# An antibody Fv against an XRE-family regulator

The binder covers a surface of helices and loops running from a patch near the target's N-terminus to its C-terminal tail. The target is a transcriptional regulator with an XRE-family HTH domain from Pseudochelatococcus contaminans, and the sequence may be just one domain of it.

Target: MITPTQSKMARAALDWSIRDLARQAAVGVSTVTRFENGQGEPIPATVQAIKLALEAEGIRFTEHGVEMPALGGNDE

Starting Fv: VH: EVQLVESGGGLVQPKGSLKLSCATSGFTFSDHIMHWVRQAPGKDLEWVARINIEYVNYATYYAASVKDRITISRDDSQSMLYLEMNSLRSEDTAMYYCVRSVLGRGGQVMAFWGQGTTLTVSS VL: EIQMTQTTSSLSASLGDRVTISCRASQDISKFLNWYQQQPDGAVKLLIYYTNKLHSGVPSRFSGSGSGTDYSLTITNLEQEDIATYFCQQRFMLPYTFGGGTKLEIK

Computed backbone of the complex, before any changes:
């Protein structure tokens, strides 16, 4: 399962708000907020939905962080 | 420079099959989500399919109109994108575009388009 | 799926003019809205992504705005090369869908 820190890092790479991630993952805004703040026990299916939404945008999760594909100008 | 060159279009009979290819260059192909988009004569652009990268086992998504008849695939070693089409219908007649996605602010963006290849399904 | 509507199918303008092209989504798309230019020969080029972000190499006379369901593309100081068909596209949810296009013509 991805960590709260990894979720925050991936959102930052995409320039997504918590609300944007919630909509893309089809989960509640409060659910993403609690997960990213380390609050309560995360439901595995919810964390997986968040992970899949971020991976659908090309995010790769590493041991302690994230990698993203080159931005549009980086091929130059 | 980024180049996307589609090929394999042509005239096909109904219920026939065809495989479209897209040769790419000028970027690291394996890092990019790829799409096919089509446009029937006089009609709107229609997104057809998307294929993700190896990290997610090349996860694919299809428009409902083509699901189960169309397969998107890629060969990262040769920088090639493919669209295999079966059970062709007259409504599949269109210009087919190979599209490279890039990461922009707000997520993936279909930024670079090939010139297209024309598929005509005779009635 | 999300329907994208461009109610104006054709728009006539003069060189140097300011034109605005409208696009409406059937539901809130949270600014996940792109604009494309299609030349008469069929070539397609990204202009604007995420409502108002200019793609690299696109002249600054192009701009975008909007939120919720209502979006627009503005072209100032219209030039000959801007004569094309313009499509909006949502990428909020699959399937990604395009507007019907607005063809920009010279008076």
């Amino acid at each position: 399962m991805i960590t709260p820190t990894q979720s925050k890092m991936a959102r930052a790479a995409l320039d997504w708000s918590i609300r944007d991630l919630a909509r893309q993952a089809a989960v509640g805004v409060s659910t993403v907020t609690r997960f990213e703040n380390g609050q309560g026990e995360p439901i595995p299916a919810t964390v997986q939905a968040i992970k899949l939404a971020l991976e659908a945008e090309g995010i790769r999760f590493t041991e302690h962080g994230v990698e993203m594909p080159a931005l549009g100008g980086n091929d130059e | 420079e980024v180049q996307l060159v589609e090929s394999g279009g042509g005239l096909v009979q109904p219920k026939g099959s065809l495989k479209l290819s897209c040769a790419t260059s000028g970027f690291t192909f394996s890092d990019h989500i790829m799409h096919w988009v089509r446009q029937a004569p006089g009609k709107d652009l229609e997104w057809v399919a998307r294929i993700n990268i190896e990290y997610v086992n090349y996860a694919t998504y299809y428009a409902a109109s083509v699901k189960d008849r169309i397969t998107i695939s890629r060969d990262d070693s040769q920088s090639m994108l493919y669209l295999e089409m079966n059970s062709l219908r007259s409504e599949d007649t269109a210009m087919y575009y190979c599209v490279r996605s890039v990461l922009g602010r707000g997520g993936q963006v279909m930024a670079f388009w090939g010139q297209g290849t024309t598929l005509t399904v005779s009635s | 799926e999300i329907q994208m509507t461009q109610t104006t199918s054709s728009l006539s303008a003069s060189l140097g003019d300011r034109v605005t092209i409208s696009c409406r989504a059937s539901q809130d798309i949270s600014k996940f809205l792109n604009w494309y230019q299609q030349q008469p020969d069929g070539a397609v080029k990204l202009l604007i992504y995420y409502t108002n972000k200019l793609h690299s190499g696109v002249p600054s006379r192009f701009s975008g705005s909007g939120s919720g369901t209502d979006y627009s593309l503005t072209i100032t100081n219209l030039e000959q090369e801007d004569i094309a068909t313009y499509f909006c596209q949502q990428r909020f949810m699959l399937p990604y869908t395009f507007g019907g296009g607005t063809k920009l013509e010279i008076k």

Numbering is sequential along each chain, not by an antibody scheme. Every structure and outcome here is a computed prediction, untested by experiment.

At the start, heavy-chain CDR-H1 and CDR-H2 face target E55 and R60. CDR-H3 reaches target L14 to W16, E57 and the tail, while the light chain meets target W16, D20, R23, Q24 and E57. Each design is made from the incumbent, the best so far, and compared with it.

## CDR-H2 and its neighbouring loops

Q: What do heavy-chain I33N, Y55F and L103H do together?

A: The design ties with the incumbent in silico and is not kept. In CDR-H2, F55 still rests against target E55 and R60 but lacks tyrosine's hydrogen bonds to E55 and the F61 backbone. Heavy-chain N33 bonds to the target A56 backbone, and H103 trades target L14, M68 and L71 for P69 and a backbone bond with G72. The pose shifts and salt bridges to target R23 and R60 disappear, so gains may offset losses.

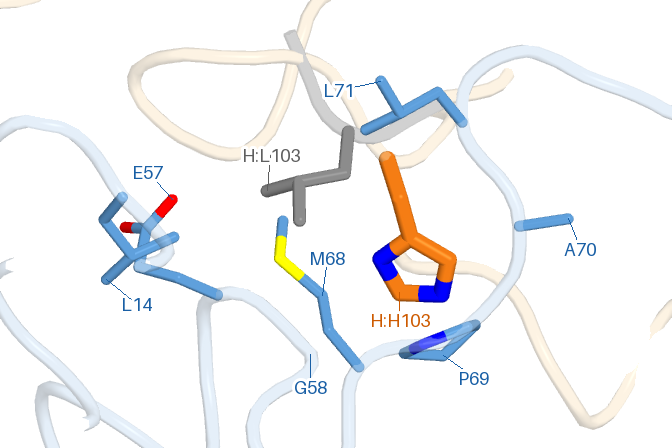
Heavy-chain L103H near target L14, M68, P69 and L71, with the old side chain gray, the new one orange and target residues blue. Here and below, any dashes link polar atoms that lie close in one sampled model; the text follows the consensus of the predictions, so the two can differ.

Q: How about heavy-chain Y55T with R100W?

A: This pair underperforms by a wide margin in silico. T55 touches only target R60, giving up E55 and F61. In CDR-H3, W100 gains contact with target G72 as heavy-chain V102 loses it. Since the phenylalanine design held level, the ring at 55 may matter more than the hydroxyl, though W100 could also be responsible.

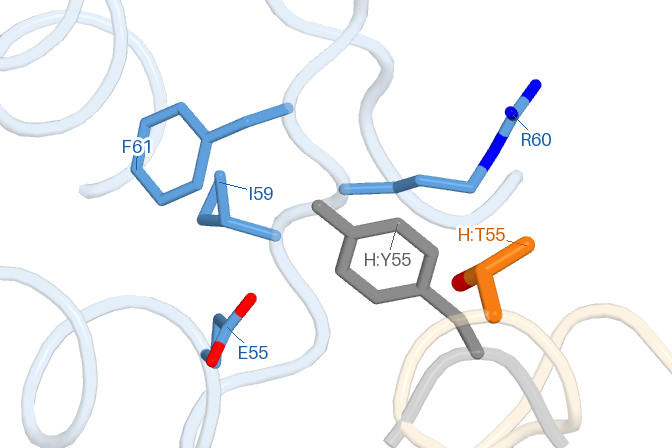
Heavy-chain Y55T with target E55, I59, R60 and F61.

Q: What follows from heavy-chain G107Y and light-chain Y50R?

A: The computed standing is about the same, and the incumbent stays. Light-chain R50 turns a glancing contact with target D20 into a salt bridge, while heavy-chain Y107 only brushes target E57. However, light-chain F32 leaves D20, heavy-chain G106 loses its backbone bond with target L14, and heavy-chain Y55 loses its bond to target E55. These losses may cancel the new charge pair.

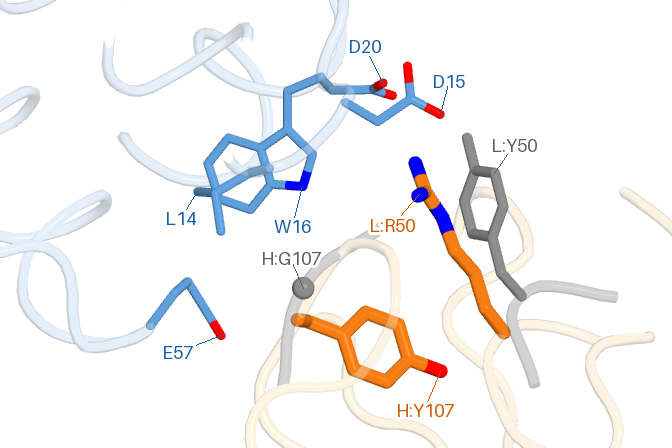
Light-chain Y50R and heavy-chain G107Y with target L14, D15, W16, D20 and E57.

Q: What happens with heavy-chain I53W alone?

A: It neither outperforms nor underperforms in silico, and is dropped. Isoleucine lies against target R60, whereas tryptophan lies against E57 and G58. Heavy-chain R50 gains a bond to the target A56 backbone, but heavy-chain D31 loses its salt bridge with R60. A large ring seems to fit here without net benefit.

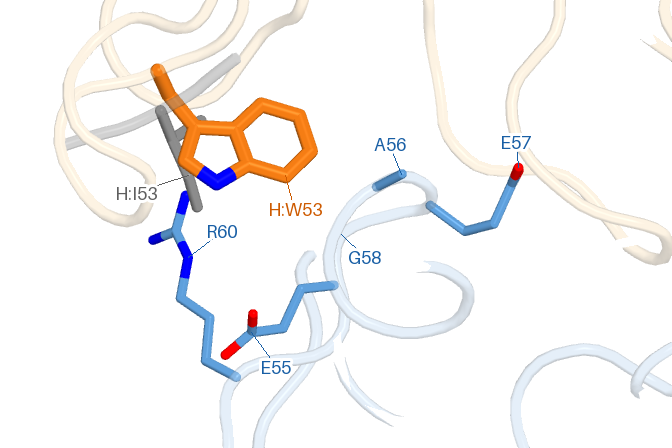
Heavy-chain I53W with target E55 to G58 and R60.

Q: And heavy-chain I53N and Q108S with light-chain K53N?

A: The prediction is again level, leaving the incumbent in place. Neither new asparagine holds onto the target, so heavy-chain position 53 gives up target R60. Heavy-chain S108 keeps its backbone bond to target E57 and also bonds to it through the side chain, suggesting that a small polar residue can replace glutamine. Light-chain D28 and S30 let go of target R23, while heavy-chain N52 and light-chain Y50 gain bonds to the target backbone.

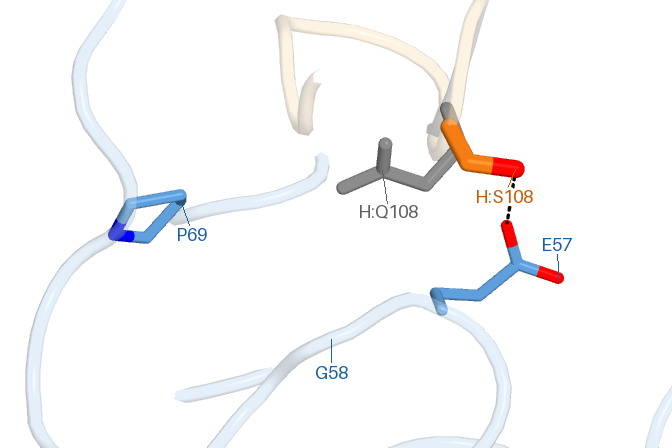
Heavy-chain Q108S with target E57, G58 and P69.

## The surface from target E55 to the tail

Q: What does heavy-chain S101A do?

A: It outperforms the incumbent in silico and takes its place. Neither serine nor alanine at this CDR-H3 position makes lasting contact with the target. Nearby, heavy-chain H32 now meets target A70 and heavy-chain L103 forms a backbone bond with it, while the D31 salt bridge to target R60 goes. The effect appears indirect: removing the hydroxyl may let the loop settle against the tail.

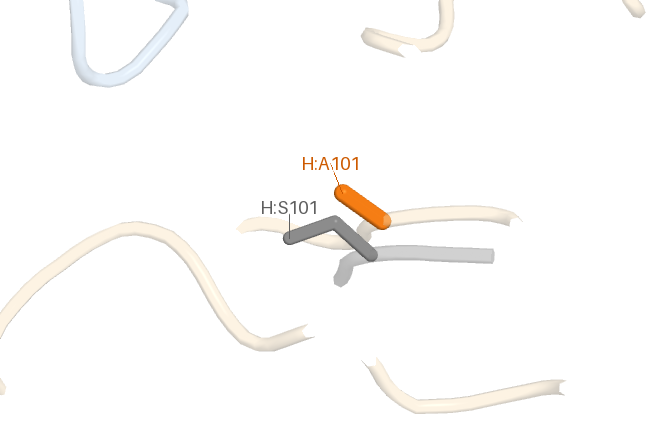
Heavy-chain S101A, with no target residue close enough to draw.

Q: How does heavy-chain N52K fare?

A: It underperforms heavily in silico. In the incumbent, N52 of CDR-H2 hydrogen-bonds to the target E55 backbone, whereas lysine merely grazes A56. The returning salt bridge from heavy-chain D31 to target R60 does not rescue it. Despite the acidic surroundings, this site seems to need a short, well-placed polar group more than a positive charge.

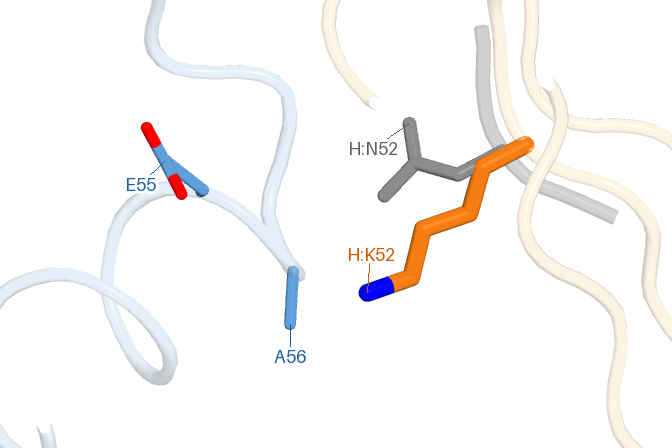
Heavy-chain N52K with target E55 and A56.

Q: What comes of heavy-chain Q108R with light-chain F92W?

A: The design falls far below the incumbent in silico. Before the edits, heavy-chain Q108 bonds to target E57, and light-chain F92 in CDR-L3 lies against target R23 and bonds to Q24 through its backbone. Afterwards the Fv cannot be placed reliably, so no new contacts can be read. Both side chains grow, making crowding plausible, but neither can be singled out.

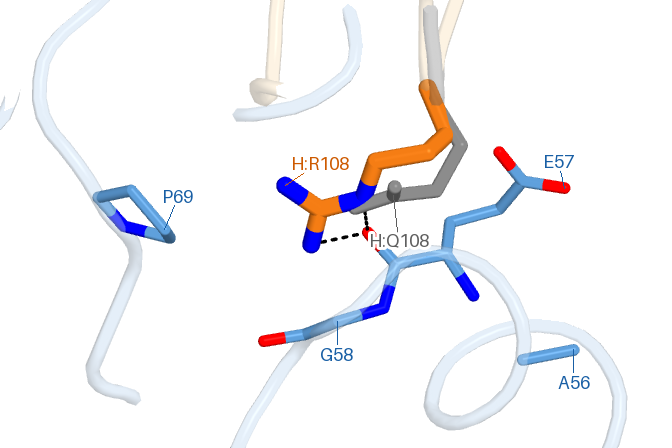
Heavy-chain Q108R with target A56, E57, G58 and P69.

Q: What about heavy-chain L103Y with light-chain S30T and F92L?

A: These edits plainly underperform in silico. Heavy-chain Y103 spreads over target E57, G58, M68 and P69, but loses L14 and the backbone bonds with A70 and G72. Light-chain T30 touches target R23 without serine's hydrogen bond, while light-chain L92 keeps phenylalanine's contacts. The ring at 103 may unseat the tail, as heavy-chain H32 also leaves target A70.

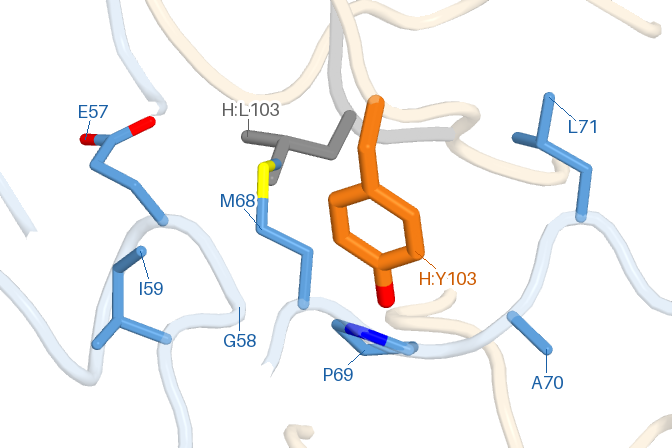
Heavy-chain L103Y with target E57 to I59 and M68 to L71.

Q: Where do heavy-chain I53L and L103I lead?

A: The pair outperforms in silico and becomes the incumbent. I103 keeps the backbone bonds with target A70 and G72, stays against M68, and exchanges L14 for G58 and A70. L53 skims target G58 and P69 instead of R60, and heavy-chain I33 gains contact with target E57. A compact, branched side chain at 103 may suit this nonpolar patch, although the edits share the credit.

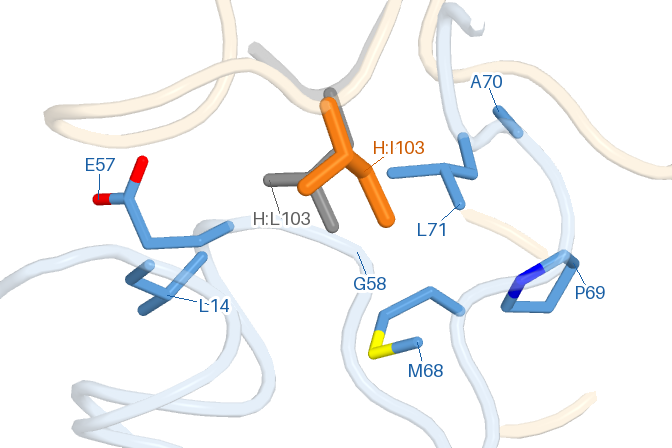
Heavy-chain L103I with target L14, E57, G58 and M68 to L71.

## The glycine-rich stretch of CDR-H3

Q: What results from heavy-chain G104Q and G106P with light-chain Y96R?

A: The design underperforms badly in silico. Proline has no backbone NH to donate, and position 106 loses its backbone bond with target L14 while keeping the one to W16. Heavy-chain Q104 brushes target G72 instead of L14, and light-chain R96 comes just within reach of target E57. Light-chain F32 also leaves target W16 and D20. Proline is a likely culprit, though it is not isolated.

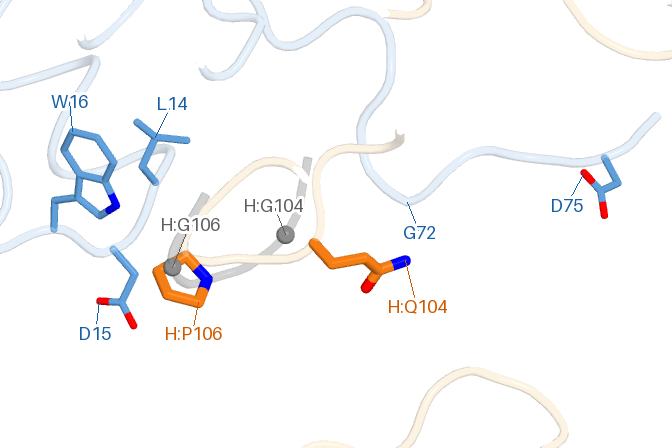
Heavy-chain G106P and G104Q with target L14, D15, W16, G72 and D75.

Q: And heavy-chain D31E and G106T with light-chain S56T?

A: This design also underperforms by a large margin in silico. Heavy-chain E31 touches target P69 as aspartate does, and light-chain position 56 stays clear of the target. Heavy-chain T106 loses the backbone bond with target L14, and heavy-chain Y55 loses its bond to target E55. Threonine does have a backbone NH, so glycine's small size or flexibility may be what both replacements lack.

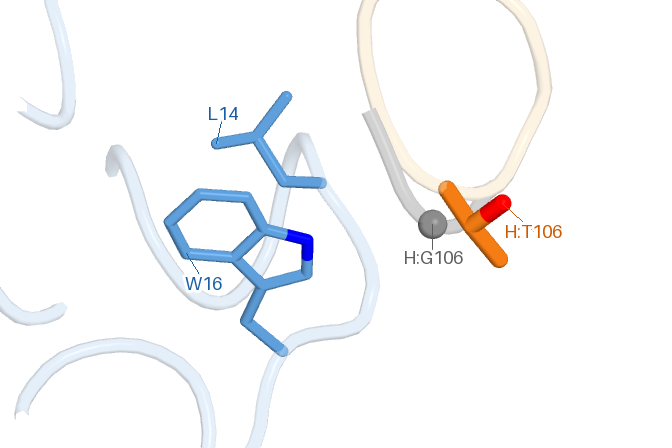
Heavy-chain G106T with target L14 and W16.

Q: How do heavy-chain G104Q and Q108S combine with light-chain F92T?

A: Together they outperform the incumbent in silico, and all are carried forward. Heavy-chain S108 preserves the contacts with target E57, and Q104 only skims target L14 and G72. Light-chain T92 stays against target R23, while the backbone bond to Q24 passes to light-chain R91. Light-chain Q27 bonds to R23 as D28 loses its salt bridge and S30 its hydrogen bond, and light-chain Y50 settles against target D20. Smaller side chains may let the light chain reseat, but no edit is tested alone.

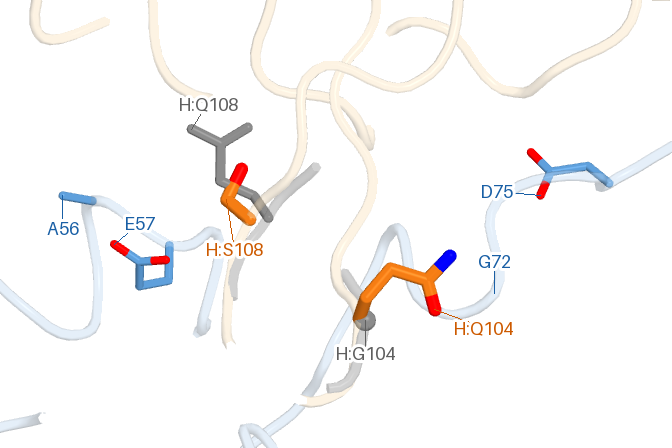
Heavy-chain Q108S and G104Q with target A56, E57, G72 and D75.

## CDR-H1 and the rim of the interface

Q: What is the effect of heavy-chain F27L and I33S?

A: The design underperforms severely in silico. I33 covers target E57 and G58, whereas serine makes no lasting contact. L27 moves from the fringe of target D75 and E76 onto G73 and N74. Heavy-chain Y55 slides off target E55 toward G58 and I59, and heavy-chain H32 leaves target A70. I33 may brace these loops, but the earlier asparagine design held level, so F27L could matter too.

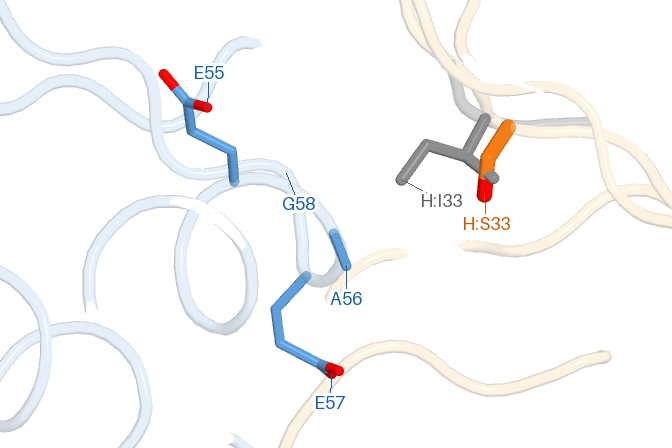
Heavy-chain I33S with target E55 to G58.

Q: What do heavy-chain R100E and light-chain D28I bring?

A: The incumbent plainly outperforms them in silico. Heavy-chain R100 bonds to the target G73 backbone, while glutamate makes no lasting contact and may be repelled by the acidic tail. Light-chain I28 keeps the backbone bond to target R23, but neighbouring Q27 loses its own bond to that residue. Either edit could contribute.

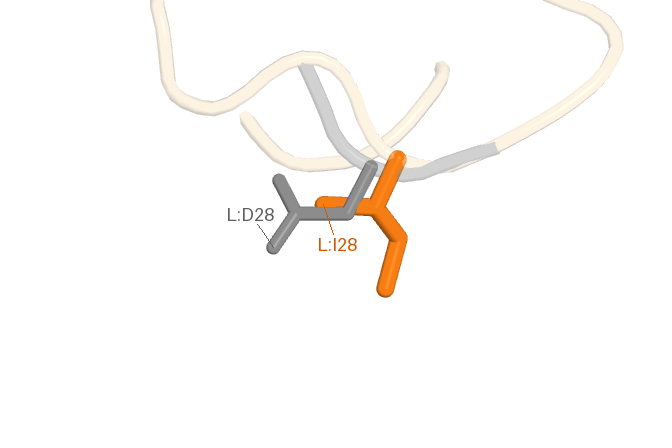
Light-chain D28I, with no target residue close enough to draw.

Q: How does heavy-chain D31G with G107K turn out?

A: It underperforms by a long way in silico. In the incumbent, D31 touches target P69, and G107 lies at the edge of target L14, W16 and E57. The edited Fv has no trustworthy placement, so contacts cannot explain the result. Tyrosine was tolerated at 107 earlier, which argues against size alone. Lysine's charge or a looser CDR-H1 may be involved.

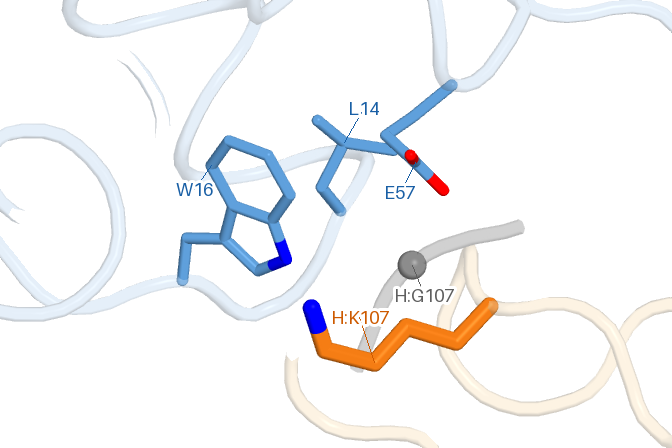
Heavy-chain G107K with target L14, W16 and E57.

Q: What about heavy-chain L53G and light-chain Y50W?

A: The pair underperforms sharply in silico. Light-chain Y50 lies against target D20 and hydrogen-bonds to it, whereas tryptophan moves to D15 and W16. Heavy-chain G53 loses leucine's light touch on target G58 and P69. Heavy-chain I33 and N52 also lose their holds on target E57, G58 and E55. Glycine may loosen CDR-H2 while tryptophan deprives D20 of a polar partner.

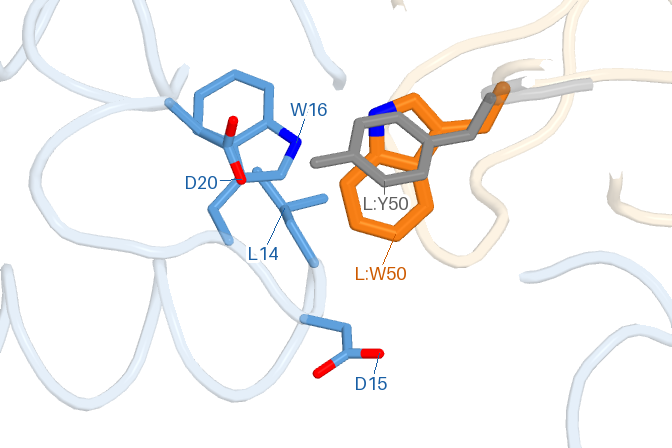
Light-chain Y50W with target L14, D15, W16 and D20.

Q: What does heavy-chain F112S change?

A: The design is on a par with the incumbent in silico and is not kept. Neither residue at this end of CDR-H3 holds onto the target, consistent with a position outside the interface.

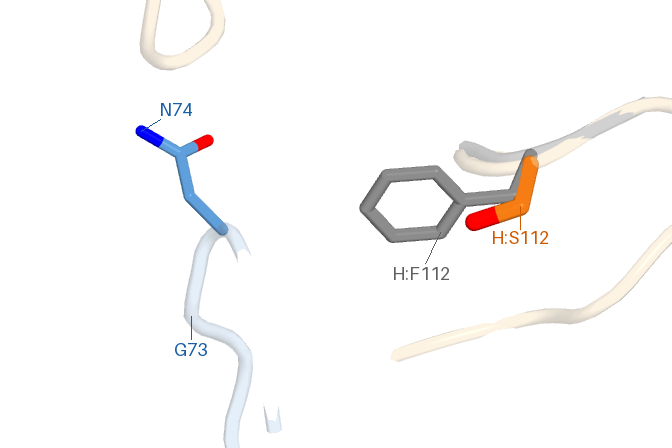
Heavy-chain F112S with target G73 and N74.

## The whole interface

The best design carries heavy-chain I53L, S101A, L103I, G104Q and Q108S with light-chain F92T. It far outperforms the start in silico, and its interface is predicted with confidence.

Final Fv: VH: EVQLVESGGGLVQPKGSLKLSCATSGFTFSDHIMHWVRQAPGKDLEWVARINLEYVNYATYYAASVKDRITISRDDSQSMLYLEMNSLRSEDTAMYYCVRAVIQRGGSVMAFWGQGTTLTVSS VL: EIQMTQTTSSLSASLGDRVTISCRASQDISKFLNWYQQQPDGAVKLLIYYTNKLHSGVPSRFSGSGSGTDYSLTITNLEQEDIATYFCQQRTMLPYTFGGGTKLEIK

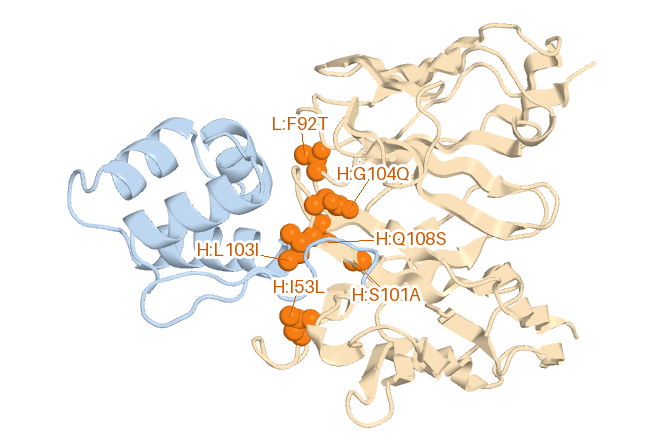
The final complex, with the target pale blue, the binder pale orange and side chains that differ from the start as orange spheres.

Around target E55 to F61, the predictions favor asparagine at heavy-chain 52, an aromatic ring at 55, isoleucine at 33 and a small polar residue at 108, with light-chain R91 pairing with target E57. Along the tail they favor alanine at heavy-chain 101, a branched aliphatic residue at 103 with its backbone bonds intact, and arginine at 100.

At target L14 to W16, they favor glycine at heavy-chain 106, beside the salt bridge from heavy-chain R105 to target D15. On the helix bearing target D20, R23 and Q24, the favored design offers a hydrogen-bonding tyrosine at light-chain 50, an aromatic F32 and a small threonine at 92.

The predictions disfavor lysine at heavy-chain 52. Less certainly, because the edits come in groups, they disfavor replacing heavy-chain G106, stripping heavy-chain 33, 53 or 55 down to serine, glycine or threonine respectively, and enlarging heavy-chain 108 and light-chain 92 together. Although much of this surface is acidic, added positive charge brings no predicted gain in these designs, and close fit and backbone hydrogen bonds appear to matter more.